The target is a maleylpyruvate isomerase N-terminal domain-containing protein from Actinomycetes.

Target sequence: MTHTAAGYAAAVDRLDLLTQRFASAAERVSDWGAPVPACPRWTARKLVVHLGLIHAWAASAIGASHAPPEAQFDLGDAPLPTWYRARAGELIATLRASAPDSTAWTLWGERVAAFWARRQGHETIVHTFDLAQSLGAGAGEPRADLWSVPEDLALDGIREVVEGFYPRQVRLGRSAGLPGVVRIEVRTDDGALLATLDVPARDGSSDGPLLGTLRGSASQLYLGLWGRAPLPGADAELAEAIHAARLTP

Starting nanobody, numbered sequentially: ELQLVESGGGLVQAGGSLTVSCAASGDILIIVREGWSRQAPGKERELVAEIRSNGRTKYADTVKGRFTISRDNAKNTLYLQMNSLKPEDTAMYYCAATTSLSRFFGFSHWGQGTQVTVSG

Modelled complex:
């Protein structure tokens, strides 16, 4: 889908806000060795390094015809949050200098800059959850003042997993795919149906047997699909089938 | 520069056990996912086991139930415990890693390998 110029500018402005909020959370880290509950092999330091390198990689994909090469990590003498802000700033400046349809290398779909504004927004939101968990009181709950996701972004993130990452995981042989169809009912807090999505079976079919239905708020479903929270509405069998299908990289 | 160095290979009788290790040094903060692949003479390199940042593991069907991947974060060392070894497990075993940039593509960094030979 081609993005409008106004929609693209708004997405880049939102990404700028999201990266600033992540950086501010990183400035609150007192123990860089603290574990990240969602990624228990990671420390807070590794989480911040990872996000900064991914921002730099995304920036280098703008104007590229092939996947950009790996960038080397070089912190120099900078404090890590300052280093992160520089990487995020470079990405934002690159995106603002581009049109939504400027040529870019992408993971799937249209080869346009708008892809990266969207993809980096979700990368930042999910890792802000991870950092907020690392800074939390130890029960796995994120600090409430450090993480939230707007309903529209959470819904878009659900679509990104279903329409982008899952098919790519199957195409690349990293996932055998789902043995049947999974329905996702996205609901508002008062129960109104906001959207319905059908996640196809591994053969691409939406007409196959229904494995079950996930049902919850956009944010619950978003976090669930990224493995950061339980899958809302899933019994144990459905949850295991979805986890085994490796919908995300 | 991220460097991966394997050790612990050797000769073992069929039915025996062996642990191979992989020490990571240098730019270790960029590692996102790690694993083991193996290559027998004249064959293609194949994935043996991998471990993701969230701790979930994946194994080749040919080694499920016999091999265990694990990591010691304090020592930056990856392990592959190999039990009930068979002659077809004879191969050069390579440690591998993906980075923040390469996780979407596959392993980008490789060790030199350590030879495992299963006799009998």

All structures and outcomes here are computed predictions, and no binding has been measured.

The first candidate is R33D/S100P. Binder R33, in CDR1, has no steady partner, while S100, in CDR3, hydrogen-bonds to target H50 and packs against H50 and I54. With both mutations in place, the binder is predicted to bind more tightly than the start. D33 forms a salt bridge with target R246, and P100 rests on target W42 and H50. Charge pairing plausibly helps, though neither mutation can be credited alone. This candidate becomes the incumbent.

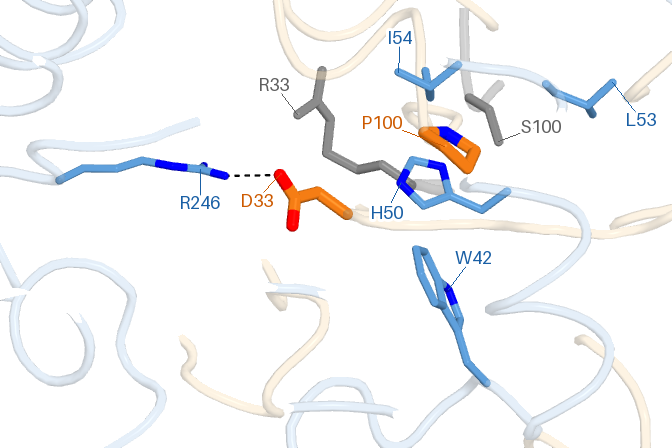
R33D/S100P near target W42, H50, I54 and R246, with old side chains gray, new ones orange and target residues blue. Dashes in these pictures mark polar contacts in a single prediction; the description keeps to bonds found in a majority of the models.

Next comes I28V/R103P. In CDR1, I28 lies against target F73; in CDR3, R103 pairs with target E123 and makes a backbone hydrogen bond to R174. The change greatly decreases predicted affinity, so the incumbent stays. V28 only grazes target K46, and P103 keeps the backbone bond without the salt bridge. Lost CDR1 packing or proline's constraint on CDR3 could be responsible.

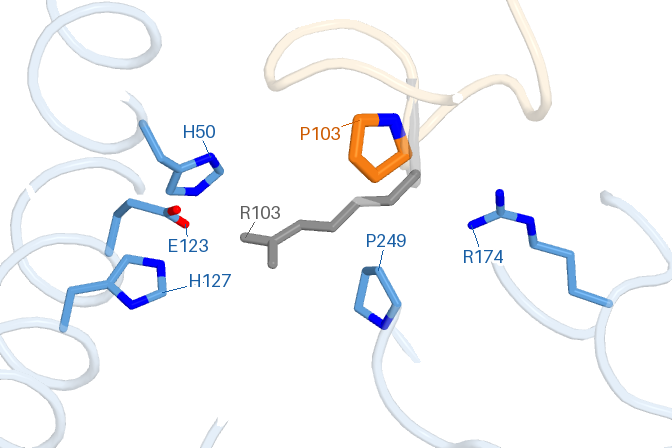
R103P among target H50, E123, R174 and P249.

D33M replaces the aspartate paired with target R246. Carrying it, the binder is expected to be far weaker than the incumbent, and D33 is kept. The variant cannot be placed reliably on the target, so its contacts are unknown. A neutral side chain presumably cannot stand in for the charge pair.

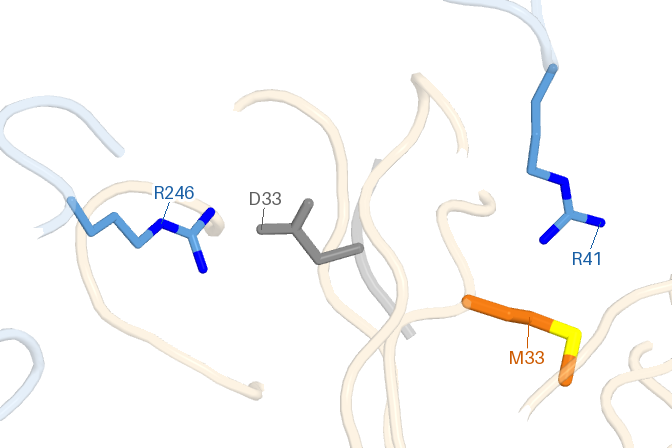
D33M laid onto the earlier design's pose, beside target R41 and R246.

S53G/S102G removes two lightly engaged side chains: S53 in CDR2 brushes target C39, P40 and R41, and S102 in CDR3 brushes target E70. With the two glycines, modelled binding is looser, and both serines stay. G53 makes a backbone hydrogen bond with target R41 and G102 skims R174, while CDR1 trades some contacts for others. Added loop flexibility may outweigh the new bond.

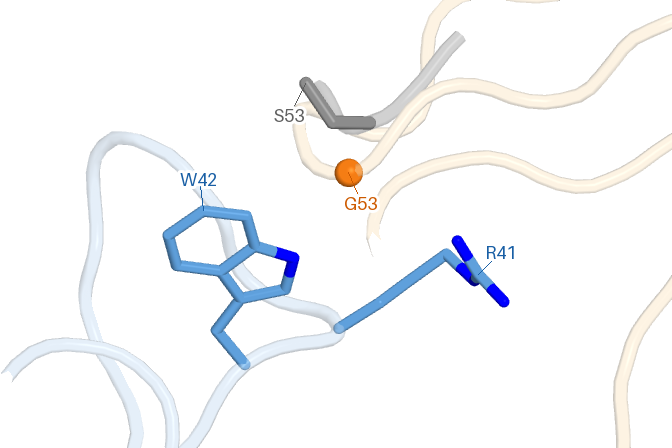
S53G beside target R41 and W42.

I28Q/R103H changes the isoleucine on target F73 and the arginine paired with target E123. Predicted affinity is about the same, and the incumbent is retained. Q28 still lies on F73; H103 loses the salt bridge, keeps the backbone bond to target R174 and packs against P249. The E123 pairing therefore seems dispensable, at least when other packing replaces it.

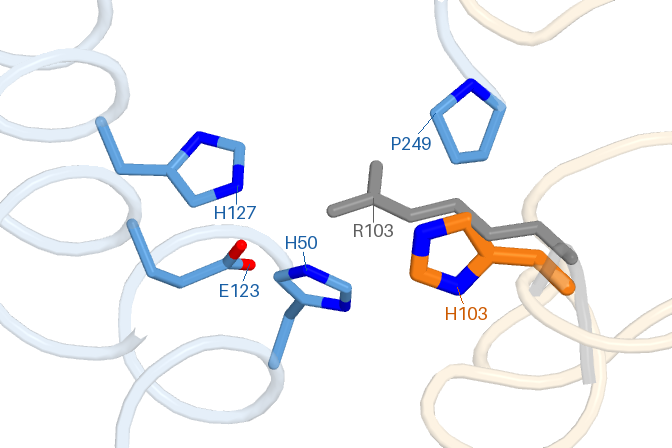
R103H with target H50, E123, H127 and P249.

In I30Y/P100N, the outgoing CDR1 isoleucine touches target W42, K46 and V49, and the CDR3 proline touches W42 and H50. This candidate is predicted to be a stronger binder than the incumbent, and replaces it. Y30 lies against target L53, E70 and F73 and hydrogen-bonds to the F73 backbone. N100 hydrogen-bonds to target K46, H50 and E70. Both seem suited to this partly polar surface, since tyrosine combines a ring with a hydroxyl and asparagine both donates and accepts hydrogen bonds. Their contributions cannot be separated.

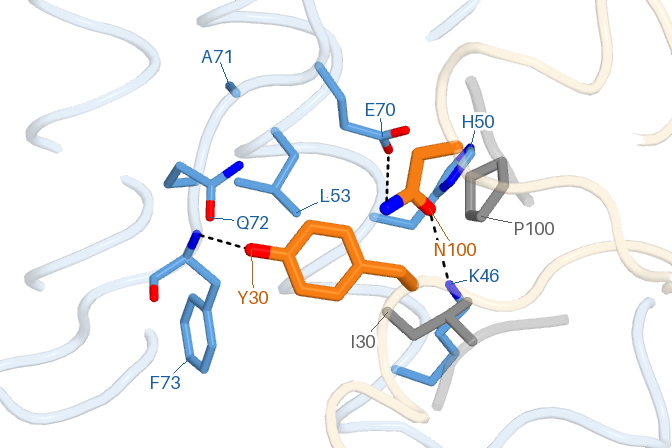
I30Y/P100N among target K46, H50, L53, E70 and F73.

G106L adds a side chain at a CDR3 glycine that scarcely meets target R174. Once leucine is introduced, the binder is predicted to hold the target far more loosely, so G106 stays. No dependable bound arrangement emerges to explain this. The loop may need glycine's small size or backbone freedom.

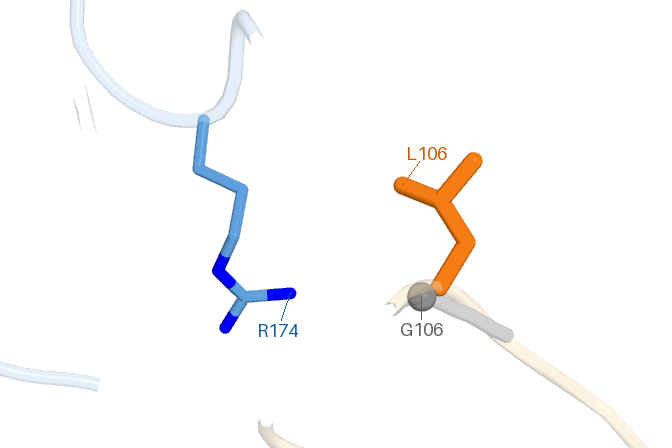
G106L next to target R174.

L29Y/I31W enlarges two CDR1 residues that make backbone hydrogen bonds to target K46; L29 also packs against K46 and F73. The change sharply lowers computed affinity and is dropped. Both backbone bonds survive and Y29 hydrogen-bonds to target R45, but binder N100 loses its bond to K46. The larger rings may disturb the neighbouring polar network, though either mutation could carry the cost.

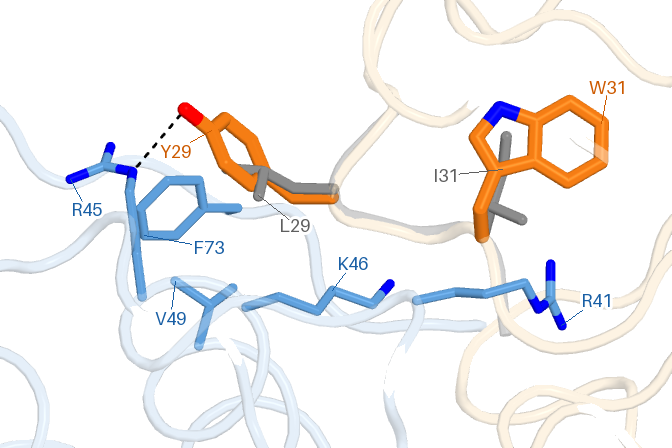
L29Y/I31W with target R41, R45, K46 and F73.

E50Q alters a CDR2 glutamate that forms a salt bridge with target R246. Carrying glutamine, the binder is expected to be much weaker than the incumbent, which stands. Q50 makes only glancing contact with R246. Because the two side chains are nearly the same size, the missing charge is the likely cause.

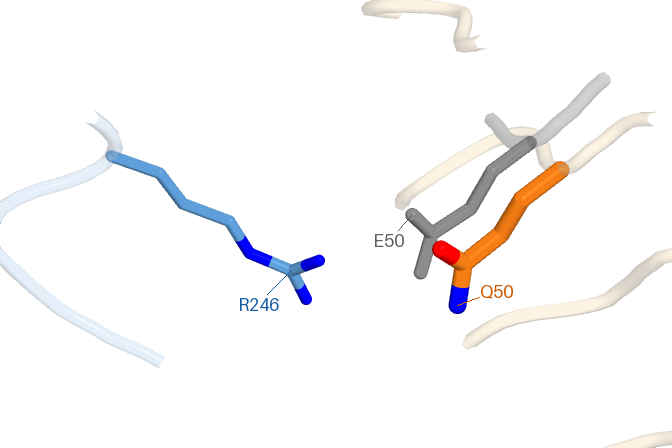
E50Q facing target R246.

R52F/R56N replaces two CDR2 arginines. R52 lies against target R246 despite their like charges, and R56 packs against and hydrogen-bonds to target H243. With this pair in place, predicted binding is looser, and both arginines stay. F52 still covers R246 and makes a backbone hydrogen bond to target R41, but N56 has no lasting contact. Losing H243 may contribute, although the pair does not isolate it.

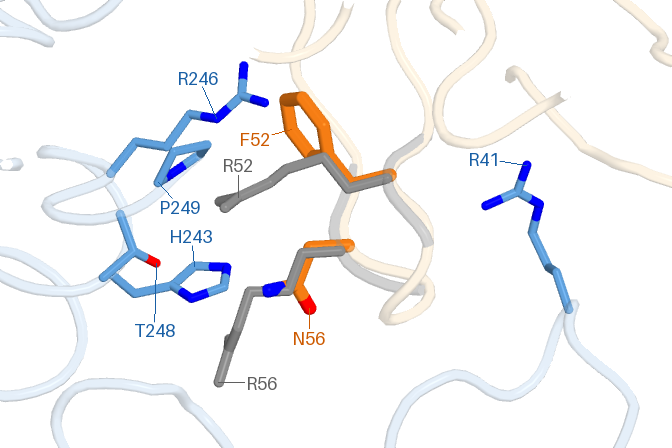
R52F/R56N near target R41, H243 and R246.

R52S changes only the arginine lying against target R246. It greatly reduces modelled affinity and is set aside. S52 hardly reaches R246, and binder N100 and R103 each lose a hydrogen bond, to target E70 and P249 respectively. The packing of a long side chain appears to matter more than relief from charge repulsion.

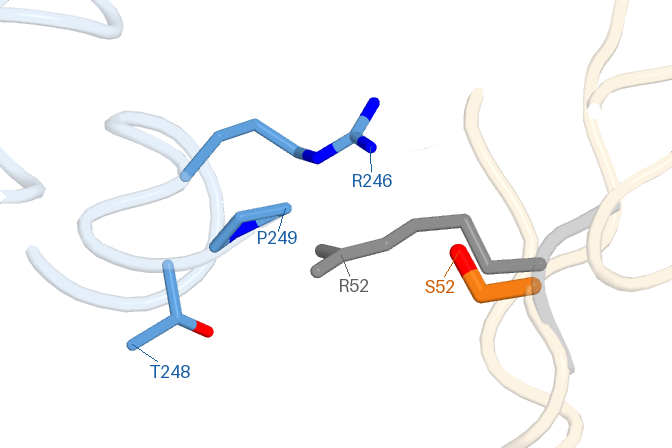
R52S beside target R246, T248 and P249.

E50W puts a large aromatic residue in place of the glutamate paired with target R246. This binder is predicted to be far weaker than the incumbent, so E50 remains. W50 packs against R246, while binder R52 ceases to. Together with E50Q, this suggests that neither a similar shape nor extra surface substitutes for negative charge here.

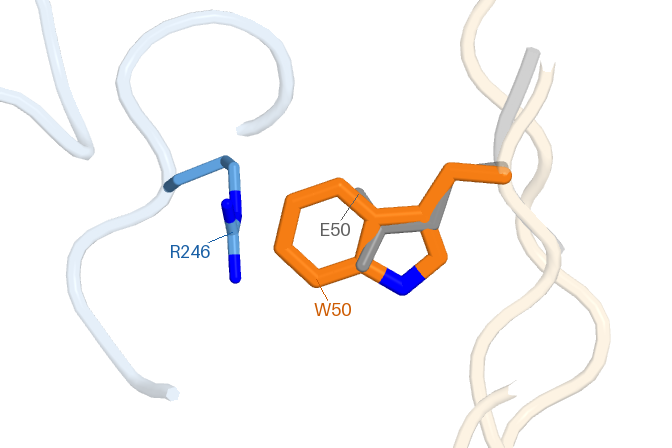
E50W next to target R246.

L101V shortens a CDR3 leucine that touches target W57, P69 and E70 and makes a backbone hydrogen bond to E70. With valine, the binder is predicted to bind more tightly and becomes the incumbent. V101 gives up P69 but keeps the other contacts, and binder N100 now packs against E70 too. The compact, branched side chain may let the loop settle closer.

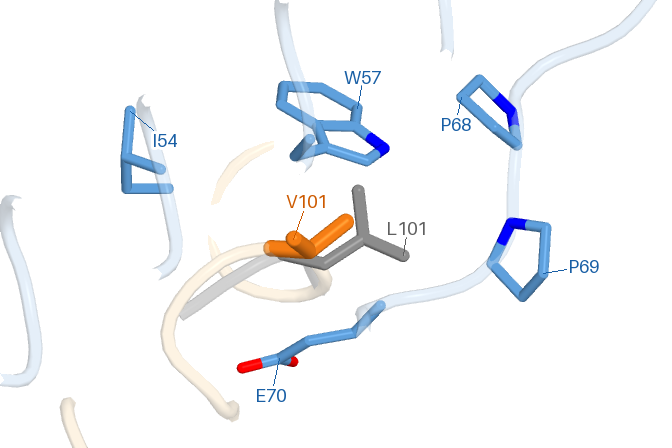
L101V among target I54, W57, P69 and E70.

In L29K/G106N, the CDR1 leucine rests on target R45 and K46, and the CDR3 glycine grazes target R174. The change lowers predicted affinity by a wide margin and is not kept. K29 retains the backbone bond to K46 and lies on target F73, while N106 hydrogen-bonds to the backbone of target L172. Binder Y30 loses its packing against target E70, and N100 its bond to K46. A lysine near two positive target residues may be unfavorable, as may any loss of G106.

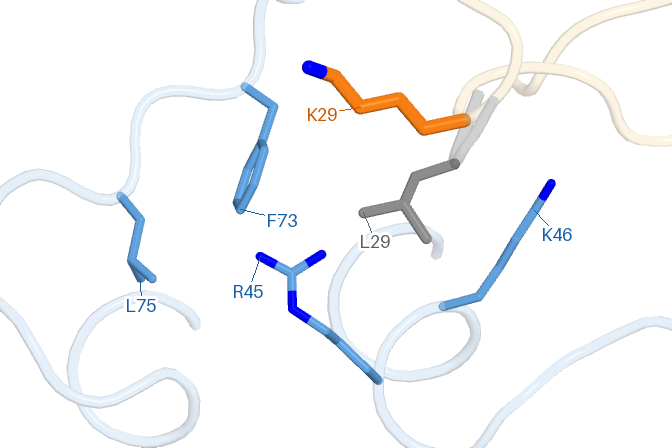
L29K with target R45, K46, F73 and L75.

T99G/S102D changes two CDR3 residues beside target E70: T99 hydrogen-bonds to it, and S102 touches it lightly. Carrying both mutations, the binder is expected to be far weaker than the incumbent, which is retained. G99 loses the hydrogen bond, and D102 brings a negative charge close to E70. Either effect could explain the drop.

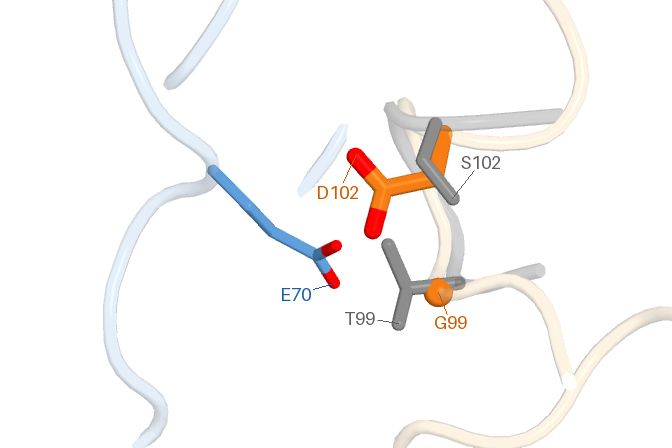
T99G/S102D around target E70.

The best design overall is I30Y/R33D/S100N/L101V relative to the start. It is predicted to bind far more strongly than the starting nanobody, and its interface is modelled with confidence.

Final sequence: ELQLVESGGGLVQAGGSLTVSCAASGDILYIVDEGWSRQAPGKERELVAEIRSNGRTKYADTVKGRFTISRDNAKNTLYLQMNSLKPEDTAMYYCAATTNVSRFFGFSHWGQGTQVTVSG

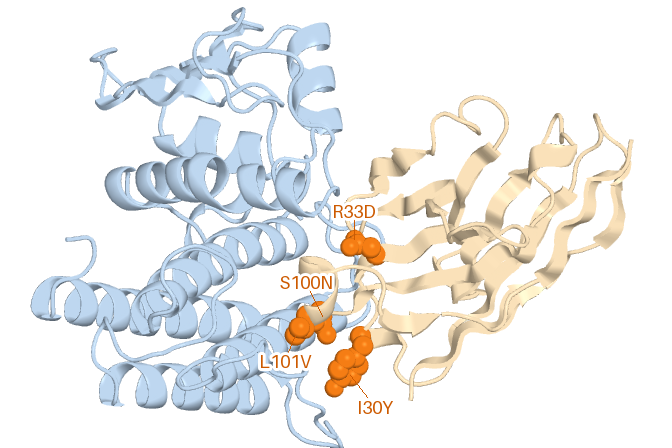
The whole final complex, with the target pale blue, the binder pale orange and side chains that differ from the start as orange spheres.

The predictions favor a binder that offers negative charge near target R246. Binder E50 is the clearest case. D33 is also much preferred to methionine, although its salt bridge is not among the final contacts. Nearby, they favor keeping the long R52 against R246, along with R56, which reaches target E240 and H243.

Around target K46, H50 and E70, they favor neutral hydrogen-bonding side chains, as in the combination of binder Y30, T99 and N100, with a compact V101 against target W57. Hydrophobic packing completes the modelled interface: binder L29 lies on target R45 and K46, V32 on W42, and F104 and F105 on W57 and its neighbours, though V32 and the phenylalanines are never varied.

The predictions disfavor neutralizing binder E50 or D33, shrinking R52 to serine, and enlarging G106. On the less direct evidence of paired mutations, they also disfavor bulky rings at binder positions 29 and 31, lysine at 29, proline at 103, extra loop glycines, and an acid facing target E70.